Scientist: The target is GAF domain-containing protein from Comamonadaceae, possibly one domain of it: MGVSKGQTLSKIGPPWKHAMNTRQPLRPAASPPTEVCVVTADAAFEAREVSIRRAIGELLLVVRESLRLEVVFVAEIVKGRRVFKHVSTSLDASPVQEGGGNPLEETICQRILDGRLPAVIPNVRALIAEQGLSRDHDALGAHIGVPVHMPDGRLYGMLCGFSLGGSIALDERDVRRLEMAAGTTARLLAQADGRETTQTDPALF
The starting binder is a nanobody, numbered sequentially along the chain shown: QVQLQESGGGLVQAGGSLRLSCAASGSISYNDVMTWYRQAPGKQREWVATMRGGGYLRYASSVEGRFTLSRDNAKNTVYLQMNSLKPEDTAVYYCNLNRYASMYWGQGTQVTVSS
The structures discussed here, and the direction in which each substitution shifts binding, are computer predictions that no experiment has checked.

Scientist: The first variant carries p.Thr35Pro, in CDR1. How does it compare with the start?

Colleague: It is superior by the score, so it becomes the incumbent. In the start, the Thr35 side chain hydrogen-bonds to the backbone of the target's Asp114. Pro35 cannot do that, and instead packs against the target's Gly115. The likely reason is that a compact, nonpolar side chain suits this spot at least as well as a polar one, though the contacts alone don't prove it.

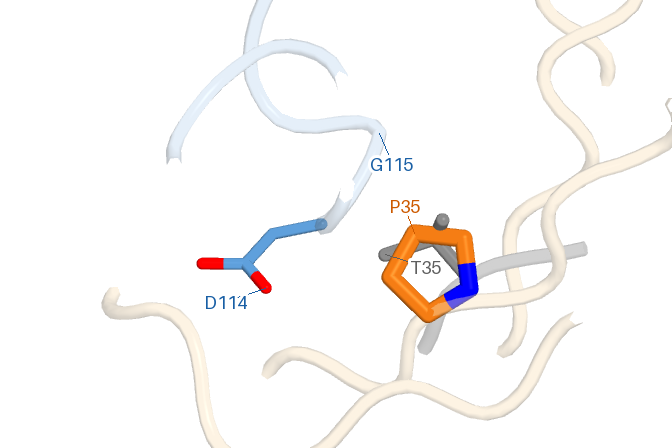
Close-up of p.Thr35Pro with the target's Asp114 and Gly115; the old side chain is gray, the new one orange and the target's residues blue. The close-ups each come from a single predicted structure, whose polar contacts are dashed; only those that persist from model to model count as bonds in the text.

Scientist: With Pro35 in place, consider p.Thr50Gln + p.Asn98Arg, one substitution in CDR2 and one in CDR3.

Colleague: Predicted affinity falls sharply, and the incumbent stays. Its Thr50 side chain hydrogen-bonds to the backbone of Asp114 and packs on that residue, while Asn98 hydrogen-bonds to the backbone of Gly115 and Leu117. For the variant, the model finds no placement it trusts, so there are no new contacts to read. Both new side chains are larger, which may crowd the interface, but the pair can't be separated.

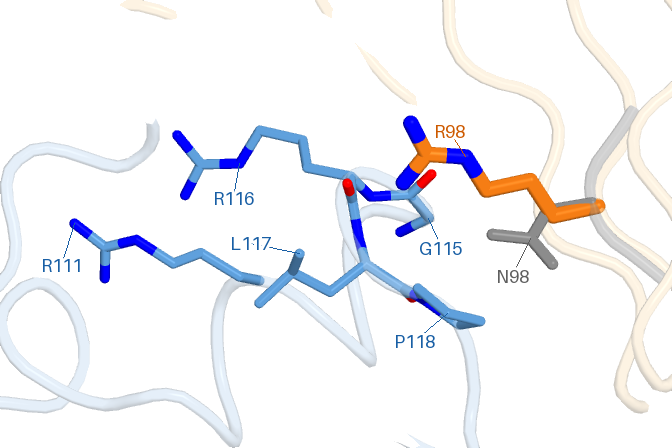
Close-up of p.Asn98Arg laid onto the earlier design's pose, with the target's Arg111, Gly115, Arg116, Leu117 and Pro118.

Scientist: Now p.Asn98Arg + p.Tyr100Met, both in CDR3.

Colleague: This one is a poorer predicted binder, by a plain margin rather than a huge one, and it is not carried forward. Arg98 keeps a hydrogen bond to the backbone of Gly115 and gains packing on Leu117 and Pro118, but loses the bond to Leu117. Tyr100 in the incumbent lies along a target helix, touching Glu172, Val175, Arg176 and Glu179; Met100 keeps only Glu172 and Val175. Losing the aromatic ring probably hurts, although Arg98 may share the blame.

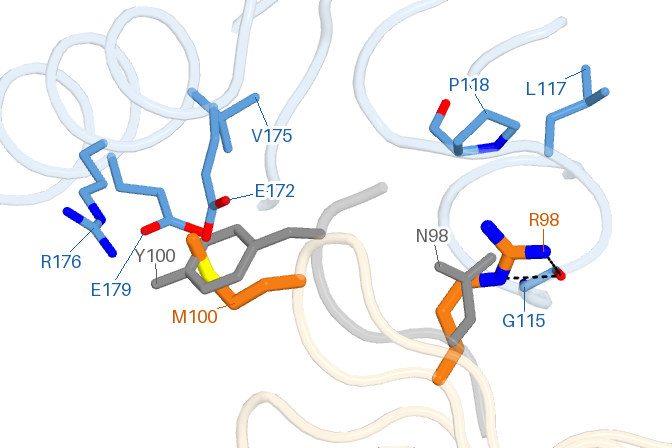
Close-up of p.Asn98Arg and p.Tyr100Met with the target's Gly115, Leu117, Pro118, Glu172, Val175, Arg176 and Glu179.

Scientist: Next are three CDR2 substitutions together: p.Thr50Phe + p.Arg52Phe + p.Gly54Ser.

Colleague: The predicted effect is strongly negative, so the incumbent holds. There, Thr50 bonds to the Asp114 backbone, the Arg52 side chain reaches the backbone of Ile112 and Leu113, and Gly54 only grazes the target. No trustworthy pose emerges for the variant. Phenylalanine has no polar group with which to replace the hydrogen bonds at 50 and 52, a plausible cause, but the three substitutions remain entangled.

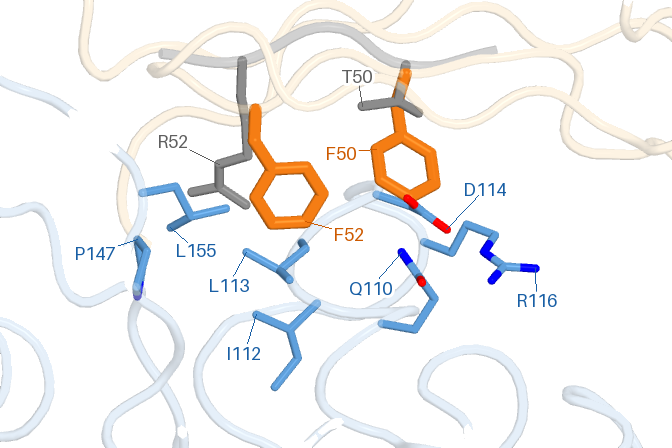
Close-up of p.Thr50Phe and p.Arg52Phe laid onto the earlier design's pose, with the target's Gln110, Ile112, Leu113, Asp114, Arg116, Pro147 and Leu155.

Scientist: What about p.Pro35Gly + p.Gly54Asp + p.Asn98Gly, spread over all three CDRs?

Colleague: It is predicted to bind far more weakly, and the incumbent remains. Pro35 packs on Gly115, Gly54 skims past His149, Gly153, Arg154 and Leu155, and Asn98 bonds to the backbone of Gly115 and Leu117. The variant's placement is too uncertain to interpret. Glycine at 35 and 98 removes the side chains that make those contacts, which could explain much of the loss; the share due to Asp54 is unknown.

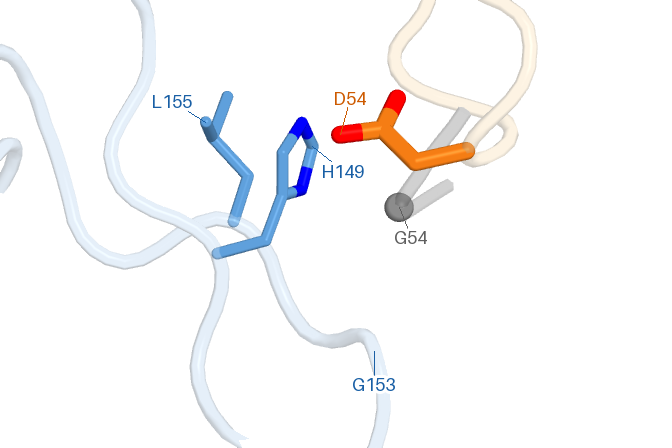
Close-up of p.Gly54Asp laid onto the earlier design's pose, with the target's His149, Gly153 and Leu155.

Scientist: Then p.Ser29Arg + p.Tyr30Phe + p.Asn98Gln: two in CDR1, one in CDR3.

Colleague: Predicted affinity rises, and all three substitutions join Pro35 in the new incumbent. Residue 29 has no steady target contact before or after. Tyr30 packs on His149 and Gly153 and bonds to the Gly153 backbone; Phe30 gives up that bond and packs on His149 and Leu204. Gln98 keeps the hydrogen bond to the Gly115 backbone but not the one to Leu117. Nearby, the binder's Ala101 now packs on Glu172. A less polar ring beside Leu204 may help, but nothing here isolates which substitution matters.

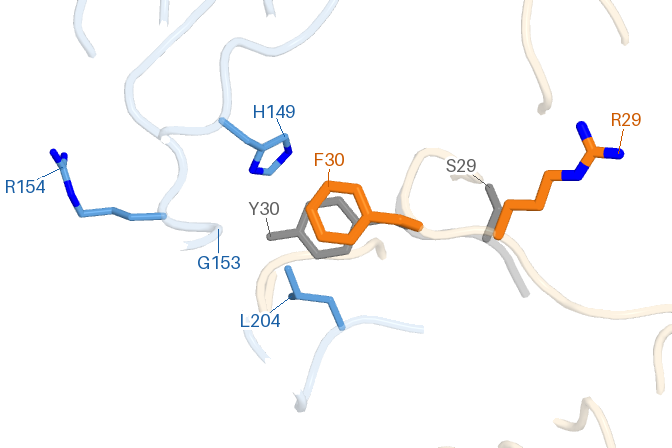
Close-up of p.Ser29Arg and p.Tyr30Phe with the target's His149, Gly153, Arg154 and Leu204.

Scientist: On that background, p.Arg52Glu + p.Tyr56Ile + p.Arg58Met, all in CDR2.

Colleague: By the score it is much inferior, and none of it is kept. In the incumbent, Arg52 bonds to the Leu113 backbone, Tyr56 bonds to Gln110 and Asp114 while packing on Leu113 and Leu155, and Arg58 forms a salt bridge with Asp114 despite sitting near the like-charged Arg116. The variant has no dependable pose. Removing two positive charges and adding a negative one near Asp114 is probably unfavorable, though Tyr56 is lost as well.

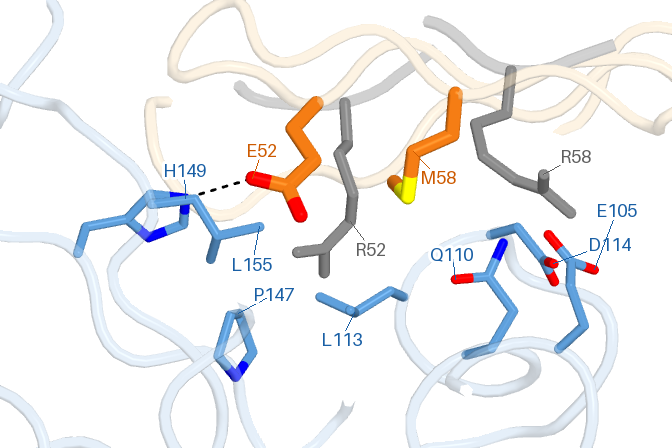
Close-up of p.Arg52Glu and p.Arg58Met with the target's Glu105, Gln110, Leu113, Asp114, Pro147, His149 and Leu155.

Scientist: Does p.Tyr56Thr alone tell us more about that CDR2 position?

Colleague: It does: this single substitution is predicted to bind far more weakly, and Tyr56 stays. The tyrosine combines hydrogen bonds to Gln110 and Asp114 with packing on Leu113 and Leu155. Threonine still has a hydroxyl, but it is much smaller and has no ring, so it probably can't do both jobs. The model gives no reliable pose to confirm this.

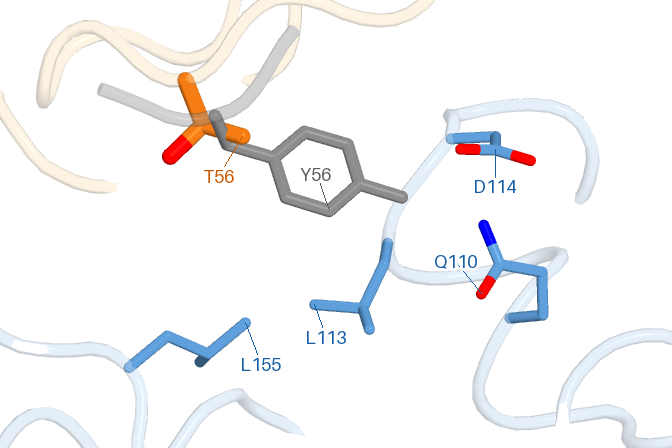
Close-up of p.Tyr56Thr with the target's Gln110, Leu113, Asp114 and Leu155.

Scientist: And p.Pro35Arg + p.Tyr56Ile?

Colleague: A far poorer predicted binder; the incumbent is unchanged. Pro35 packs on Gly115, and Tyr56 makes the polar and greasy contacts just described. Isoleucine could offer packing but no hydrogen bonds, while arginine puts a long, charged side chain where a compact one sat. Either could be responsible, and the pose is too uncertain to say.

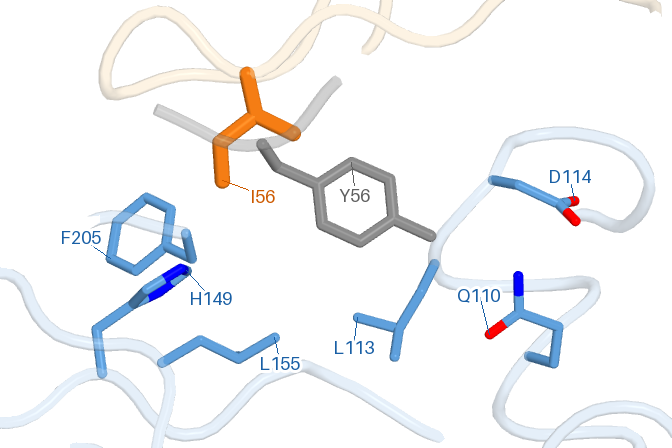
Close-up of p.Tyr56Ile with the target's Gln110, Leu113, Asp114, His149, Leu155 and Phe205.

Scientist: Let me pair p.Arg52Ile + p.Tyr56Asn, again in CDR2.

Colleague: The predicted effect is negative, and large, so both original residues stay. Arg52 bonds to the Leu113 backbone and packs on that leucine; isoleucine can only pack. Asparagine at 56 is polar but lacks the ring that lies against Leu113 and Leu155. Those losses probably add up, yet without a believable pose they can't be weighed separately.

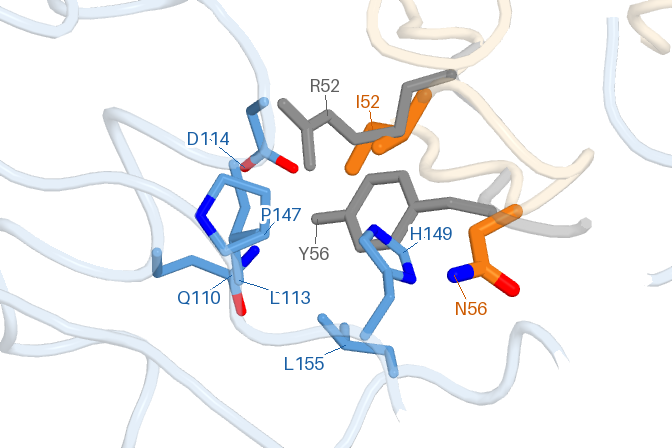
Close-up of p.Arg52Ile and p.Tyr56Asn laid onto the earlier design's pose, with the target's Gln110, Leu113, Asp114, Pro147, His149 and Leu155.

Scientist: Now p.Asn31Lys + p.Val33Tyr in CDR1, with p.Gln98Trp in CDR3.

Colleague: Predicted affinity drops a long way, and the variant is set aside. In the incumbent, Asn31 bonds to Glu179, Val33 lightly touches Leu113, Asp114 and Gly115, and Gln98 bonds to the Gly115 backbone. Lysine's charge might have suited Glu179, so bulk is the likelier problem: two large aromatic residues replace smaller ones. No clear pose supports or refutes that.

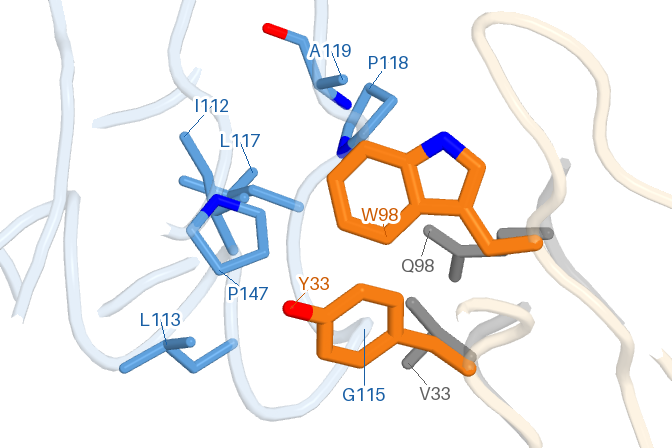
Close-up of p.Val33Tyr and p.Gln98Trp laid onto the earlier design's pose, with the target's Ile112, Leu113, Gly115, Leu117, Pro118, Ala119 and Pro147.

Scientist: What if only position 31 changes, as p.Asn31Ser?

Colleague: Essentially nothing changes by the score, so the incumbent keeps its place and its Asn31. The asparagine hydrogen-bonds to Glu179 and packs on it; the shorter serine has no steady contact with the target. That contact therefore seems to contribute little to predicted binding.

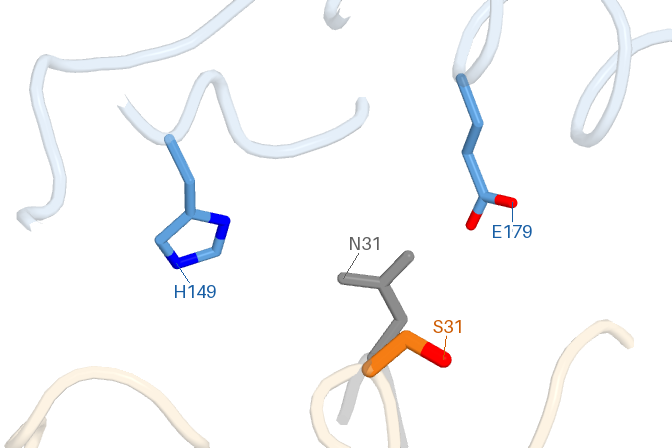
Close-up of p.Asn31Ser with the target's His149 and Glu179.

Scientist: Three more together: p.Ile28Val + p.Val33Phe in CDR1 and p.Gly54Ile in CDR2.

Colleague: This variant is far inferior by the score and is dropped. All three original residues touch the target only lightly: Ile28 at Phe205, Val33 at Leu113 through Gly115, Gly54 at His149 and Gly153. Since Ile28Val is a mild change, the added bulk at 33 and 54 is the more likely trouble, but the pose is unresolved.

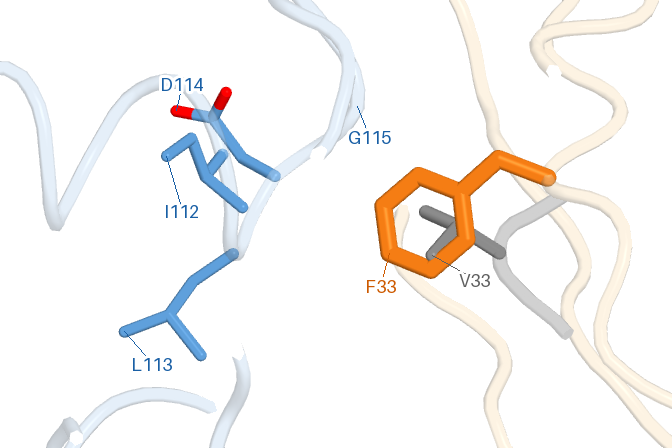
Close-up of p.Val33Phe with the target's Ile112, Leu113, Asp114 and Gly115.

Scientist: Position 52 by itself, then: p.Arg52Met.

Colleague: It is predicted to bind much more weakly, so Arg52 stays. Methionine is also long and flexible, and could in principle pack on Leu113, but it has neither the positive charge nor the hydrogen bonds arginine makes to the Leu113 backbone. That missing polarity is the probable reason, though the variant's own pose is unclear.

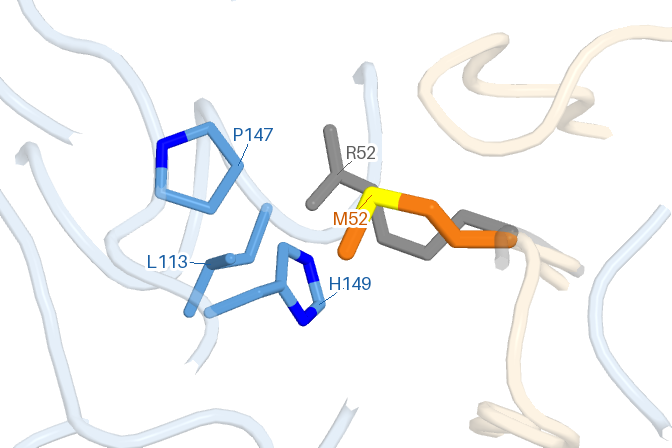
Close-up of p.Arg52Met laid onto the earlier design's pose, with the target's Leu113, Pro147 and His149.

Scientist: And position 56 alone once more, as p.Tyr56Gln?

Colleague: A much poorer predicted binder, and this time the contacts can be read. Gln56 still packs on Leu155, but the hydrogen bonds to Gln110 and Asp114 are gone, as is the packing on Leu113. Glutamine is polar but not aromatic, so polarity alone does not seem to replace tyrosine here. The incumbent stands.

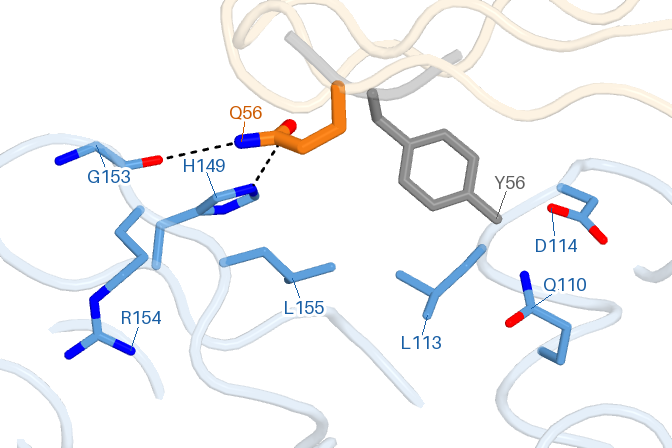
Close-up of p.Tyr56Gln with the target's Gln110, Leu113, Asp114, His149, Gly153, Arg154 and Leu155.

Scientist: Next, p.Pro35Ala + p.Ala101Val, in CDR1 and CDR3.

Colleague: The predicted effect is positive, and both substitutions enter the new incumbent. Ala35 gives up the packing on Gly115 and just brushes Asp114. Val101 keeps Ala101's contact with Glu172 and adds Val120. Around them, Gln98 shifts its packing from Gly115 to Pro118, and Asn31 loses its bond to Glu179. Valine's extra nonpolar surface against Val120 is a reasonable explanation, but the two substitutions were not separated.

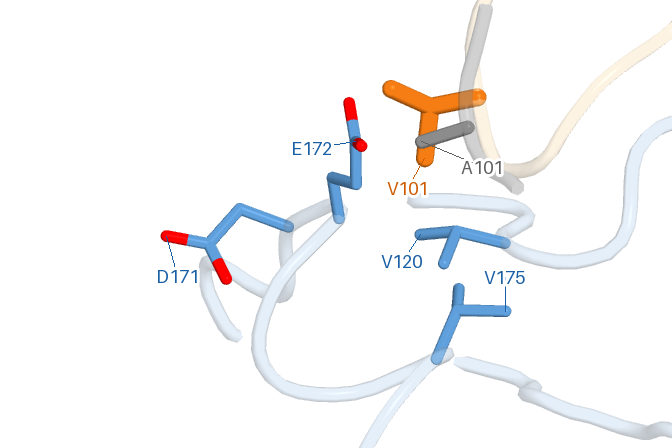
Close-up of p.Ala101Val with the target's Val120, Asp171, Glu172 and Val175.

Scientist: With Ala35 and Val101 in place, try p.Ile28Met + p.Val33His in CDR1.

Colleague: Predicted affinity falls heavily, and the incumbent is retained. Ile28 packs on Phe205, and Val33 makes light contact with Leu113, Asp114 and Gly115. Histidine is bigger and more polar than valine, which may not suit that snug spot; methionine's part can't be excluded, and no firm pose helps decide.

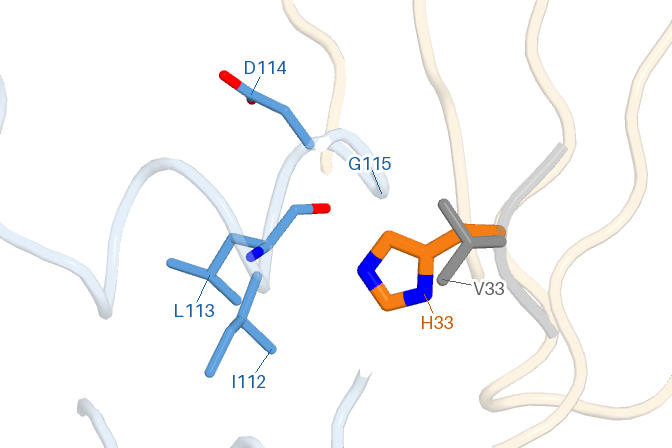
Close-up of p.Val33His laid onto the earlier design's pose, with the target's Ile112, Leu113, Asp114 and Gly115.

Scientist: Finally, p.Gln98Tyr in CDR3.

Colleague: It is inferior by the score, plainly but not drastically, so Gln98 stays. Tyr98 still packs on Pro118 and gains a hydrogen bond to the Ala119 backbone, but loses the one to Gly115. Arg52 also loses its bond to the Ile112 backbone. The bulkier ring probably settles differently in the loop, at a net cost.

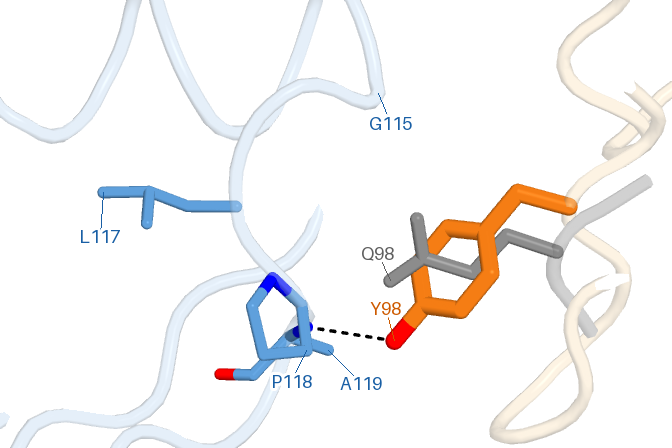
Close-up of p.Gln98Tyr with the target's Gly115, Leu117, Pro118 and Ala119.

Scientist: Which design stands at the end, and how far has it come?

Colleague: The one with p.Ser29Arg + p.Tyr30Phe + p.Thr35Ala + p.Asn98Gln + p.Ala101Val relative to the start. It is a far better predicted binder than the starting nanobody, and its modelled interface is confident.
The final sequence: QVQLQESGGGLVQAGGSLRLSCAASGSIRFNDVMAWYRQAPGKQREWVATMRGGGYLRYASSVEGRFTLSRDNAKNTVYLQMNSLKPEDTAVYYCNLQRYVSMYWGQGTQVTVSS

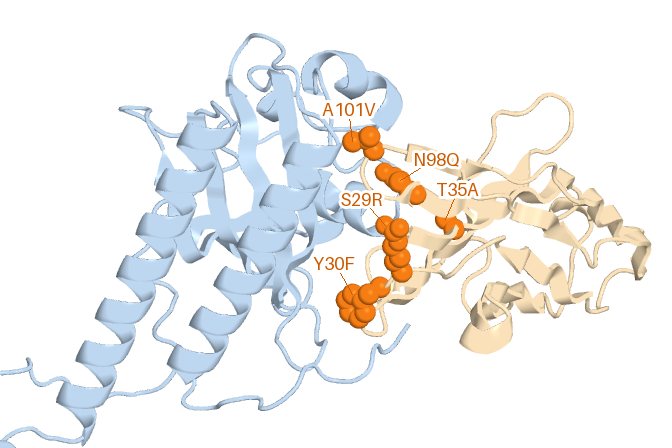
The whole final complex, with the target in pale blue, the binder in pale orange and the side chains that differ from the start as orange spheres.

Scientist: So what does this target want from a binder?

Colleague: The predictions favor a polar, positively charged CDR2 set against the stretch from Gln110 to Arg116. Arg52 should stay: methionine alone is enough to cost a great deal. So should Tyr56, because threonine and glutamine each fail alone, and neither isoleucine nor asparagine appears in a successful combination. What they all lack is an aromatic ring that can also hydrogen-bond. Thr50 and Arg58 look worth keeping for their contacts with Asp114, but they were changed only alongside other residues.

Scientist: And outside CDR2?

Colleague: Position 98 favors a medium-sized polar side chain that reaches the Gly115 backbone. Glutamine serves in the best design, and tyrosine there is worse. Tyr100 is best left aromatic along the helix from Glu172 to Glu179, and a small nonpolar residue such as valine fits at 101, though both lessons come from combined substitutions. At 35, proline beats threonine directly, and alanine works alongside Val101. Position 31 tolerates serine. I would avoid bulk at 33 and any side chain at 54, with some doubt, since every variant tested there carried other substitutions too.